Engineer: Our target is a CopG family transcriptional regulator from Gammaproteobacteria, and the site spans helices, strands and loops. The binder is a nanobody, numbered sequentially along its chain.

Target: MRISKTFLAISLLVANMAVSAESKPIDIVVHRSPTCTCCGKWLEHLKENNFNVEDIVTNDVQSIKDKYGVTREMASCHTAIVDGYVVEGHVPANDIKTLLKAKPKVVGIAVPGMVNGSPGMEMGETKDPYKVMSFDRENHAKVFNSYEGTQ

Starting nanobody: QVQLVETGGGLVQAGGSLRLSCAASGNISYILSMGWYRQAPGKQRELVAAIFSRGFIIYADSVQGRFTISRDNAKNAVYLQMNSLTPEDTAVYFCNALIDPDDSSWFGMHYWGQGTQVTVSS

Structure prediction before any mutation:
Amino acid sequence: MRISKTFLAISLLVANMAVSAESKPIDIVVHRSPTCTCCGKWLEHLKENNFNVEDIVTNDVQSIKDKYGVTREMASCHTAIVDGYVVEGHVPANDIKTLLKAKPKVVGIAVPGMVNGSPGMEMGETKDPYKVMSFDRENHAKVFNSYEGTQ
Amino acid sequence: QVQLVETGGGLVQAGGSLRLSCAASGNISYILSMGWYRQAPGKQRELVAAIFSRGFIIYADSVQGRFTISRDNAKNAVYLQMNSLTPEDTAVYFCNALIDPDDSSWFGMHYWGQGTQVTVSS
Repeated sequence: MRISKTFLAISLLVANMAVSAESKPIDIVVHRSPTCTCCGKWLEHLKENNFNVEDIVTNDVQSIKDKYGVTREMASCHTAIVDGYVVEGHVPANDIKTLLKAKPKVVGIAVPGMVNGSPGMEMGETKDPYKVMSFDRENHAKVFNSYEGTQ
Repeated sequence: QVQLVETGGGLVQAGGSLRLSCAASGNISYILSMGWYRQAPGKQRELVAAIFSRGFIIYADSVQGRFTISRDNAKNAVYLQMNSLTPEDTAVYFCNALIDPDDSSWFGMHYWGQGTQVTVSS
């Protein structure tokens, strides 16, 4: 009886310590305007997926987009920087993790505009289809990942 | 309000051609991209082709070399020339546009047409 209780307590301690020691949050800096109300839900999506979010509210997100080479065609309501990559708009957290693992030679990834059904934009039961796009320094874009709609 | 109107769908025999048109109307300041998606019975809606405001073009692998996207900026229109059609091209084709509806100029909103049926018979 006492041995079984001690073994169970040790197992719980080891499991908790292993999880804490092996999981570092990914640092990300998000630039958004004061009027970007949808961004808050996207920030929560990141926090739920092991990101450490620095939220910078500014009236001049455009100069951040210009600095990091975000074209108007790729642009969305907010611009984030992670490990030197641009993450533009409501990009799913898993695509950011795939980007950081692969380390491709691109400027970053984007969900252009605002898409119903992207992370932080879940409105009702319907979801529009969308693509996560990668783009490079020569302004070439290609599909990085695809998400189906529910129409 | 922005509206997209598709035309040019219909029934065609395998090996034939169709040309789809989509015109954007309403409160439009700047079109950032226009393109086509399709949805076949029992399948996901997939990208077919897109053209961006600076002129670069994307095609799905399945249509590369058979389909050509083009635009008329004066008419706010996009076209899809579909050649060498096969029964696998049978789908509802939807126009999509990324449009900045005002002078904000920092990002666009997505708009969709109602879709036009393309049926390719054997």

Analyst: That nanobody is the first baseline, and all mutations are made in the binder. Every structure and change in binding here is a prediction, not a measurement.

Engineer: Could p.Arg54Lys/p.Ser105Pro/p.Phe107Tyr boost affinity?

Analyst: No, predicted binding falls. In CDR2, Arg54 forms a salt bridge with target Glu73 and a hydrogen bond with target Asn139; lysine merely rests against the glutamate. In CDR3, Pro105 loses serine's backbone hydrogen bond to target Arg72, while Tyr107 keeps phenylalanine's contacts. The lost polar bonds may be responsible.

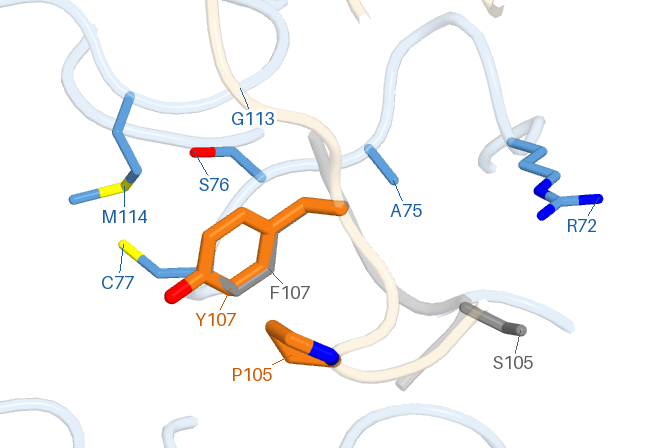
Mutations p.Ser105Pro/p.Phe107Tyr near target Arg72, Cys77 and Met114, with old side chains gray, new ones orange and target residues blue. Dashes in these pictures mark polar contacts in a single prediction; only those that persist from model to model count as bonds in the text.

Engineer: What consequence does p.Arg54Thr/p.Leu98Ser/p.Met109Phe/p.His110Leu have?

Analyst: Modelled binding becomes weaker. The short Thr54 lacks arginine's polar bonds, and Ser98 loses leucine's light contacts. Leu110 trades a hydrogen bond to the backbone of target Pro112 for contact with target Val115. Phe109 meets target Met114 as methionine does.

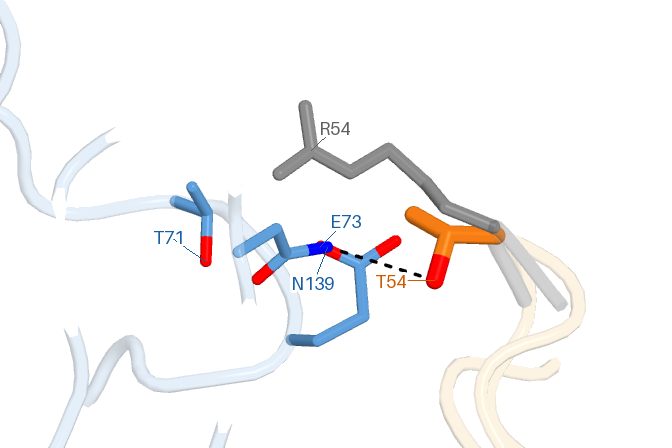
Mutation p.Arg54Thr beside target Thr71, Glu73 and Asn139.

Engineer: Does p.Leu98Val/p.Ser105Asp/p.Phe107Gln do anything to binding?

Analyst: Yes, it is predicted to weaken it greatly. The variant cannot be placed reliably, so its contacts are unknown. Baseline Phe107 lies against target Ala75, Ser76, Cys77 and Met114, a patch that may suit a ring better than polar glutamine.

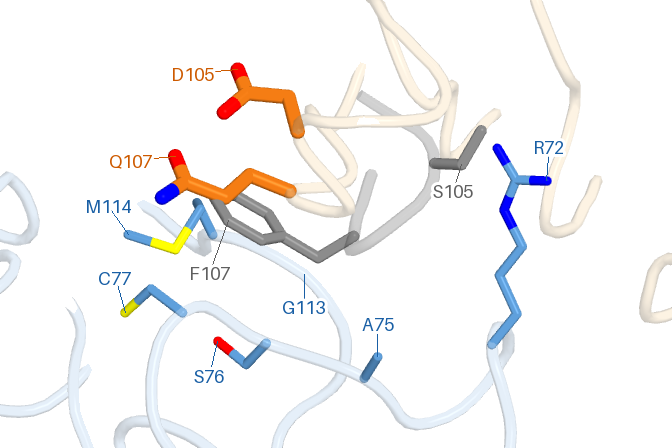
Mutations p.Ser105Asp/p.Phe107Gln with target Arg72, Ala75, Cys77 and Met114.

Engineer: Would p.Leu32Trp/p.Phe52Arg tighten or loosen the grip?

Analyst: Loosen it sharply, by prediction, leaving no trustworthy arrangement. In the baseline, CDR1's Leu32 touches target Arg72, and Phe52 touches target Glu73 and Met74. Extra bulk at the first or charge at the second could disrupt that fit.

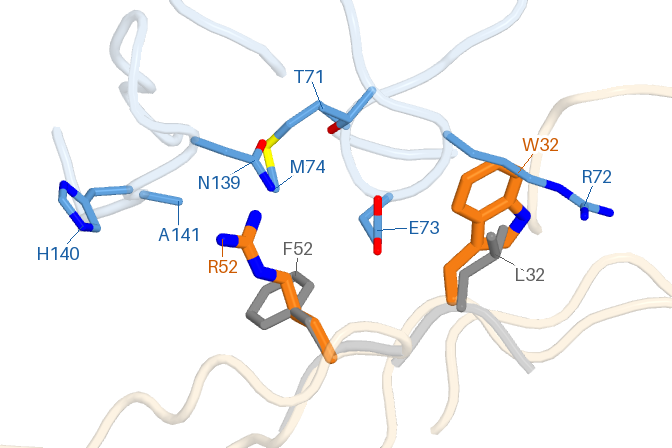
Mutations p.Leu32Trp/p.Phe52Arg overlaid on the baseline pose, near target Arg72, Glu73 and Met74.

Engineer: How would you characterise the impact of p.Phe56Trp/p.Ser105Arg/p.Trp106Leu on the bound state?

Analyst: The computed bound state is stabilised, and this becomes the baseline. Where Phe56 touches target Ala141, Trp56 meets target Asn139 and His140 and hydrogen-bonds to the asparagine's backbone, something a phenyl ring cannot do. That may outweigh the CDR3 losses: Arg105 only brushes target Arg72, without serine's bond, and Leu106 gives up target Cys77.

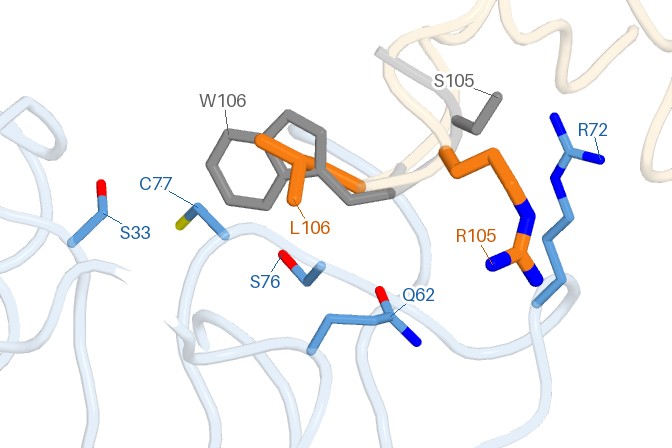
Mutations p.Ser105Arg/p.Trp106Leu near target Gln62, Arg72 and Cys77.

Engineer: Could p.Arg54Lys/p.Phe107Tyr boost affinity here?

Analyst: Yes, predicted binding improves, and both carry forward. The contacts do not clearly explain why: Lys54 loses the bonds to target Glu73, and Tyr107 covers the same patch as before, though binder Phe52 and Arg105 gain packing. The earlier setback with this pair may reflect Pro105, but the background also differs.

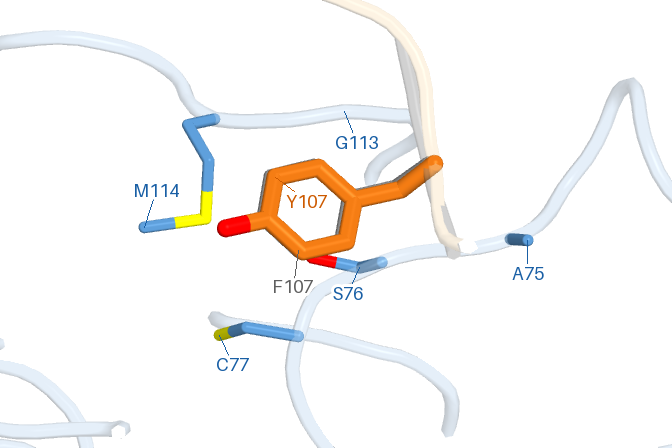
Mutation p.Phe107Tyr against target Ala75, Ser76, Cys77 and Met114.

Engineer: What does p.Phe52Tyr/p.Pro101Asp do to binding?

Analyst: It becomes weaker in the model. Phe52 sits against target Glu73, Met74 and Ala141, whereas Tyr52 only grazes the surface. Binder position 101 has no steady contact either way, but nearby Asp103 loses its salt bridge to target Arg72. Either loss could matter.

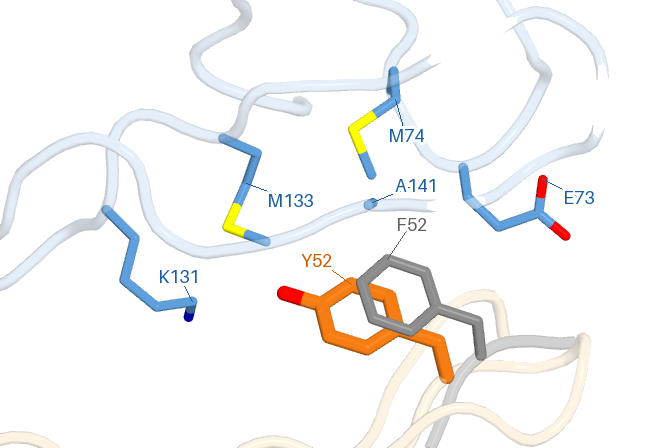
Mutation p.Phe52Tyr among target Glu73, Met74, Met133 and Ala141.

Engineer: Does p.Leu32Glu/p.Trp56Arg/p.Arg105Ala affect binding at all?

Analyst: Yes, expected binding is far weaker, with no dependable pose. Leu32 borders target Glu73, so glutamate there might be repelled. The variant also removes the Trp56 ring from target Asn139 and His140, and the Arg105 side chain from target Arg72.

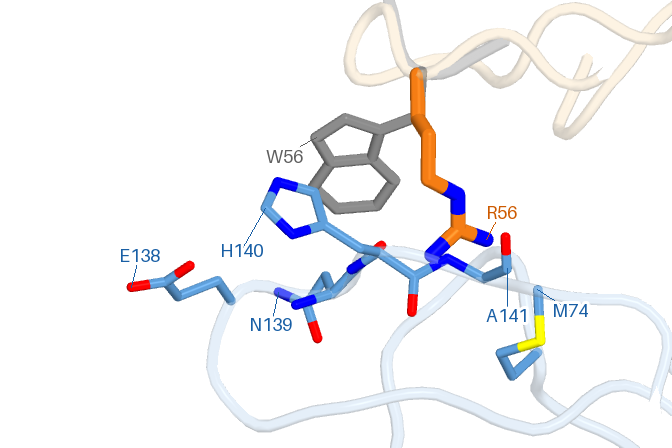
Mutation p.Trp56Arg overlaid on the baseline pose, near target Asn139 and His140.

Engineer: Would p.Phe52Thr/p.Ile58Leu/p.Leu98Ile/p.Asp100Glu tighten or loosen the hold?

Analyst: Loosen it greatly, the prediction says. Thr52 keeps target Glu73 but loses Met74 and Ala141, while binder Leu58 and Ile98 make only glancing contact. Glu100 preserves a salt bridge to target Arg72, but the one from Asp103 disappears. Thinner hydrophobic packing by CDR2 is a plausible contributor.

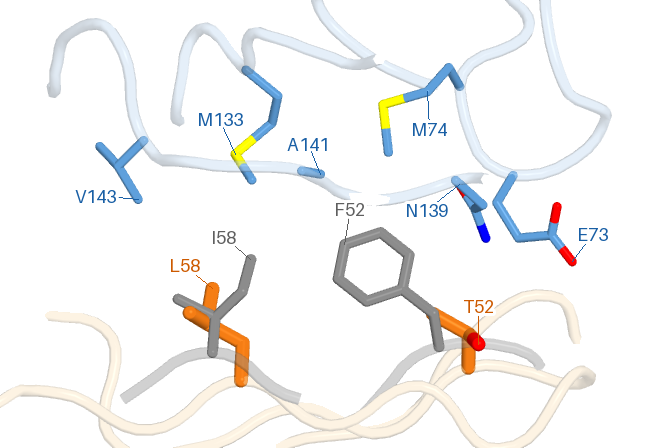
Mutations p.Phe52Thr/p.Ile58Leu near target Met74, Met133, Ala141 and Val143.

Engineer: How does p.Lys54Asp/p.Tyr107Thr/p.Gly108His affect the bound state?

Analyst: It is strongly destabilised in the model, and the placement is uncertain. Asp54 could repel target Glu73, Thr107 removes the ring beside target Cys77, and His108 may crowd target Gly113 and Met114. These effects cannot be separated.

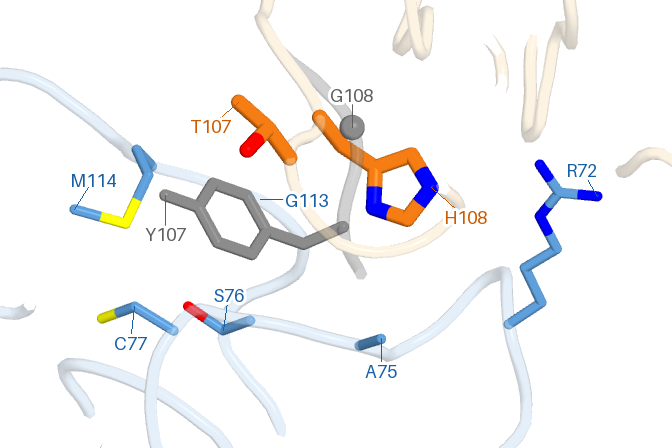
Mutations p.Tyr107Thr/p.Gly108His overlaid on the baseline pose, near target Cys77, Gly113 and Met114.

Engineer: Could p.Phe52Tyr/p.Ile58Val raise affinity?

Analyst: No, it is predicted to reduce it. Tyr52 picks up target Met133 and Val58 picks up target Val143, but both leave target Ala141. The new packing may not repay that loss.

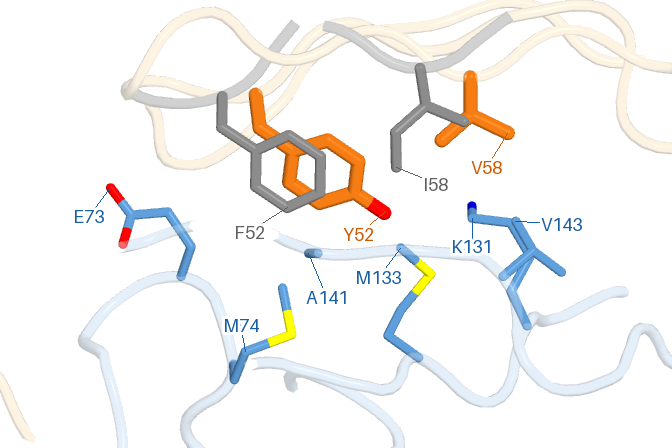
Mutations p.Phe52Tyr/p.Ile58Val beside target Met133, Ala141 and Val143.

Engineer: What is the consequence of p.Phe52Tyr/p.Trp56Tyr/p.Asp103Ser?

Analyst: Computed binding becomes weaker. Tyr52 loses target Ala141, and the smaller Tyr56 keeps target His140 but not Asn139. Neutral Ser103 cannot replace aspartate's salt bridge to target Arg72. Any of these could contribute.

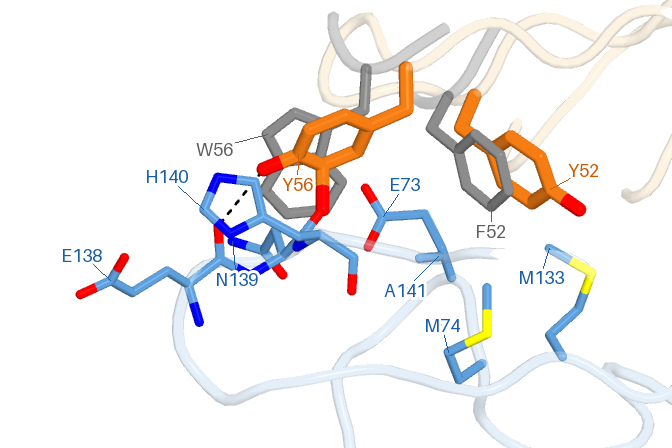
Mutations p.Phe52Tyr/p.Trp56Tyr near target Met74, Asn139, His140 and Ala141.

Engineer: Does p.Ser53Asn/p.Leu98Arg/p.Asp103Phe/p.Tyr107Phe change binding?

Analyst: Yes, predicted binding drops steeply, and no reliable complex emerges. Phe107 is tolerated in earlier baselines, so suspicion falls elsewhere: on disturbing Ser53's hydrogen bond to target Glu73, removing Asp103's salt bridge, or placing a long, charged Arg98 near target Pro112.

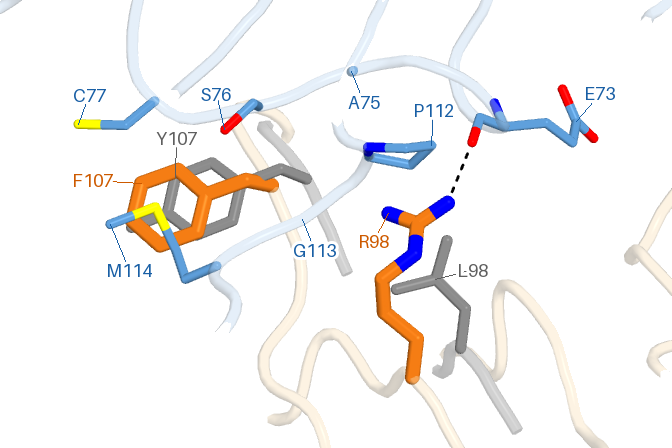
Mutations p.Leu98Arg/p.Tyr107Phe with target Glu73, Cys77, Pro112 and Met114.

Engineer: Would p.Tyr30Arg/p.Phe52Tyr/p.Lys54Arg/p.Pro101Asp tighten or loosen the grip?

Analyst: Tighten it, by prediction, making this the baseline. Restored Arg54 lies along target Thr71, Glu73 and Asn139, hydrogen-bonding to the last. Tyr52 shifts to target Met133, Arg30 touches target Arg72 less than tyrosine does, and Asp101 has no steady partner. Framework Tyr37 gains target Pro129. Since p.Phe52Tyr/p.Pro101Asp alone fares worse, the benefit presumably involves Arg54, Arg30 or both.

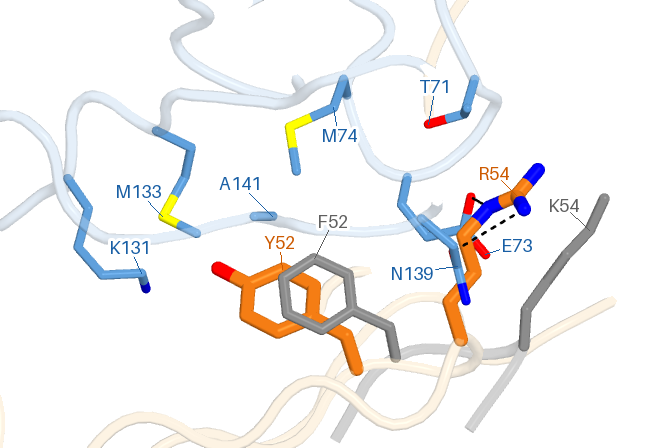
Mutations p.Phe52Tyr/p.Lys54Arg near target Thr71, Glu73, Met133 and Asn139.

Engineer: How would you describe the bound state with p.Arg30Asn/p.Ser53Phe?

Analyst: Greatly destabilised, according to the model. Asn30 loses only a faint contact with target Arg72, whereas Phe53 loses serine's hydrogen bond to target Glu73. Replacing that small hydroxyl side chain with a bulky ring seems the likelier cause, though it is not isolated.

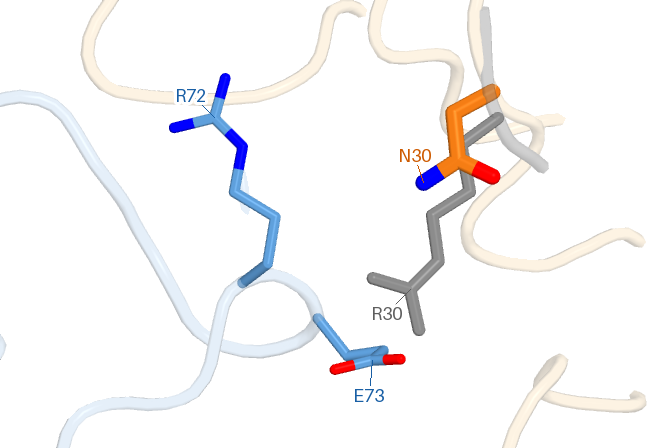
Mutation p.Arg30Asn near target Arg72 and Glu73.

Engineer: Which design comes out best overall?

Analyst: The one carrying p.Tyr30Arg/p.Phe52Tyr/p.Phe56Trp/p.Pro101Asp/p.Ser105Arg/p.Trp106Leu/p.Phe107Tyr. It is predicted to bind far better than the start, with a confidently modelled interface.

Its sequence: QVQLVETGGGLVQAGGSLRLSCAASGNISRILSMGWYRQAPGKQRELVAAIYSRGWIIYADSVQGRFTISRDNAKNAVYLQMNSLTPEDTAVYFCNALIDDDDSRLYGMHYWGQGTQVTVSS

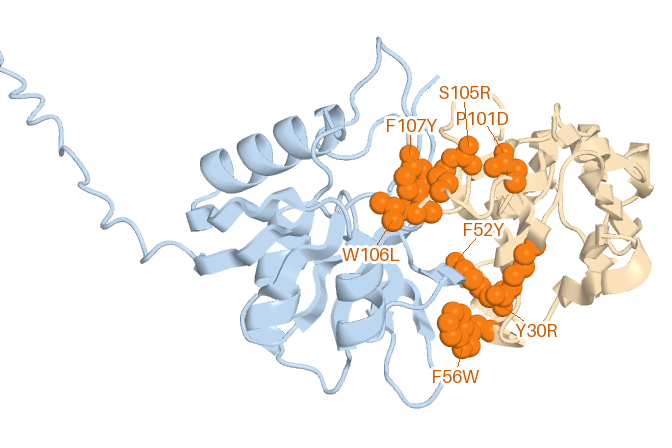
The final complex, with the target pale blue, the binder pale orange and side chains that differ from the start as orange spheres.

Engineer: So what does this target want from a binder?

Analyst: The predictions favor polar partners for target Arg72 and Glu73: an acid at binder position 100 for the arginine, a small hydrogen-bonding Ser53 for the glutamate, and Leu32 against both. Binder Arg54 also reaches target Asn139, though lysine can be tolerated.

They favor rings too: Trp56 beside target Asn139 and His140, tyrosine or phenylalanine at binder 107 against target Cys77 and Met114, and an aromatic at binder 52, where tyrosine comes out ahead only alongside Arg30 and Arg54. Binder Ile58 covers target Met133 and Val143, binder His110 bonds to target Pro112, and the framework meets target Pro129 and Lys131.

They argue against non-aromatic residues at binder 52, 56 and 107, larger ones at 53 and 108, bulk or acid at 32, short side chains at 54, and replacing Leu98. Each warning comes from combined mutations, so it remains an inference.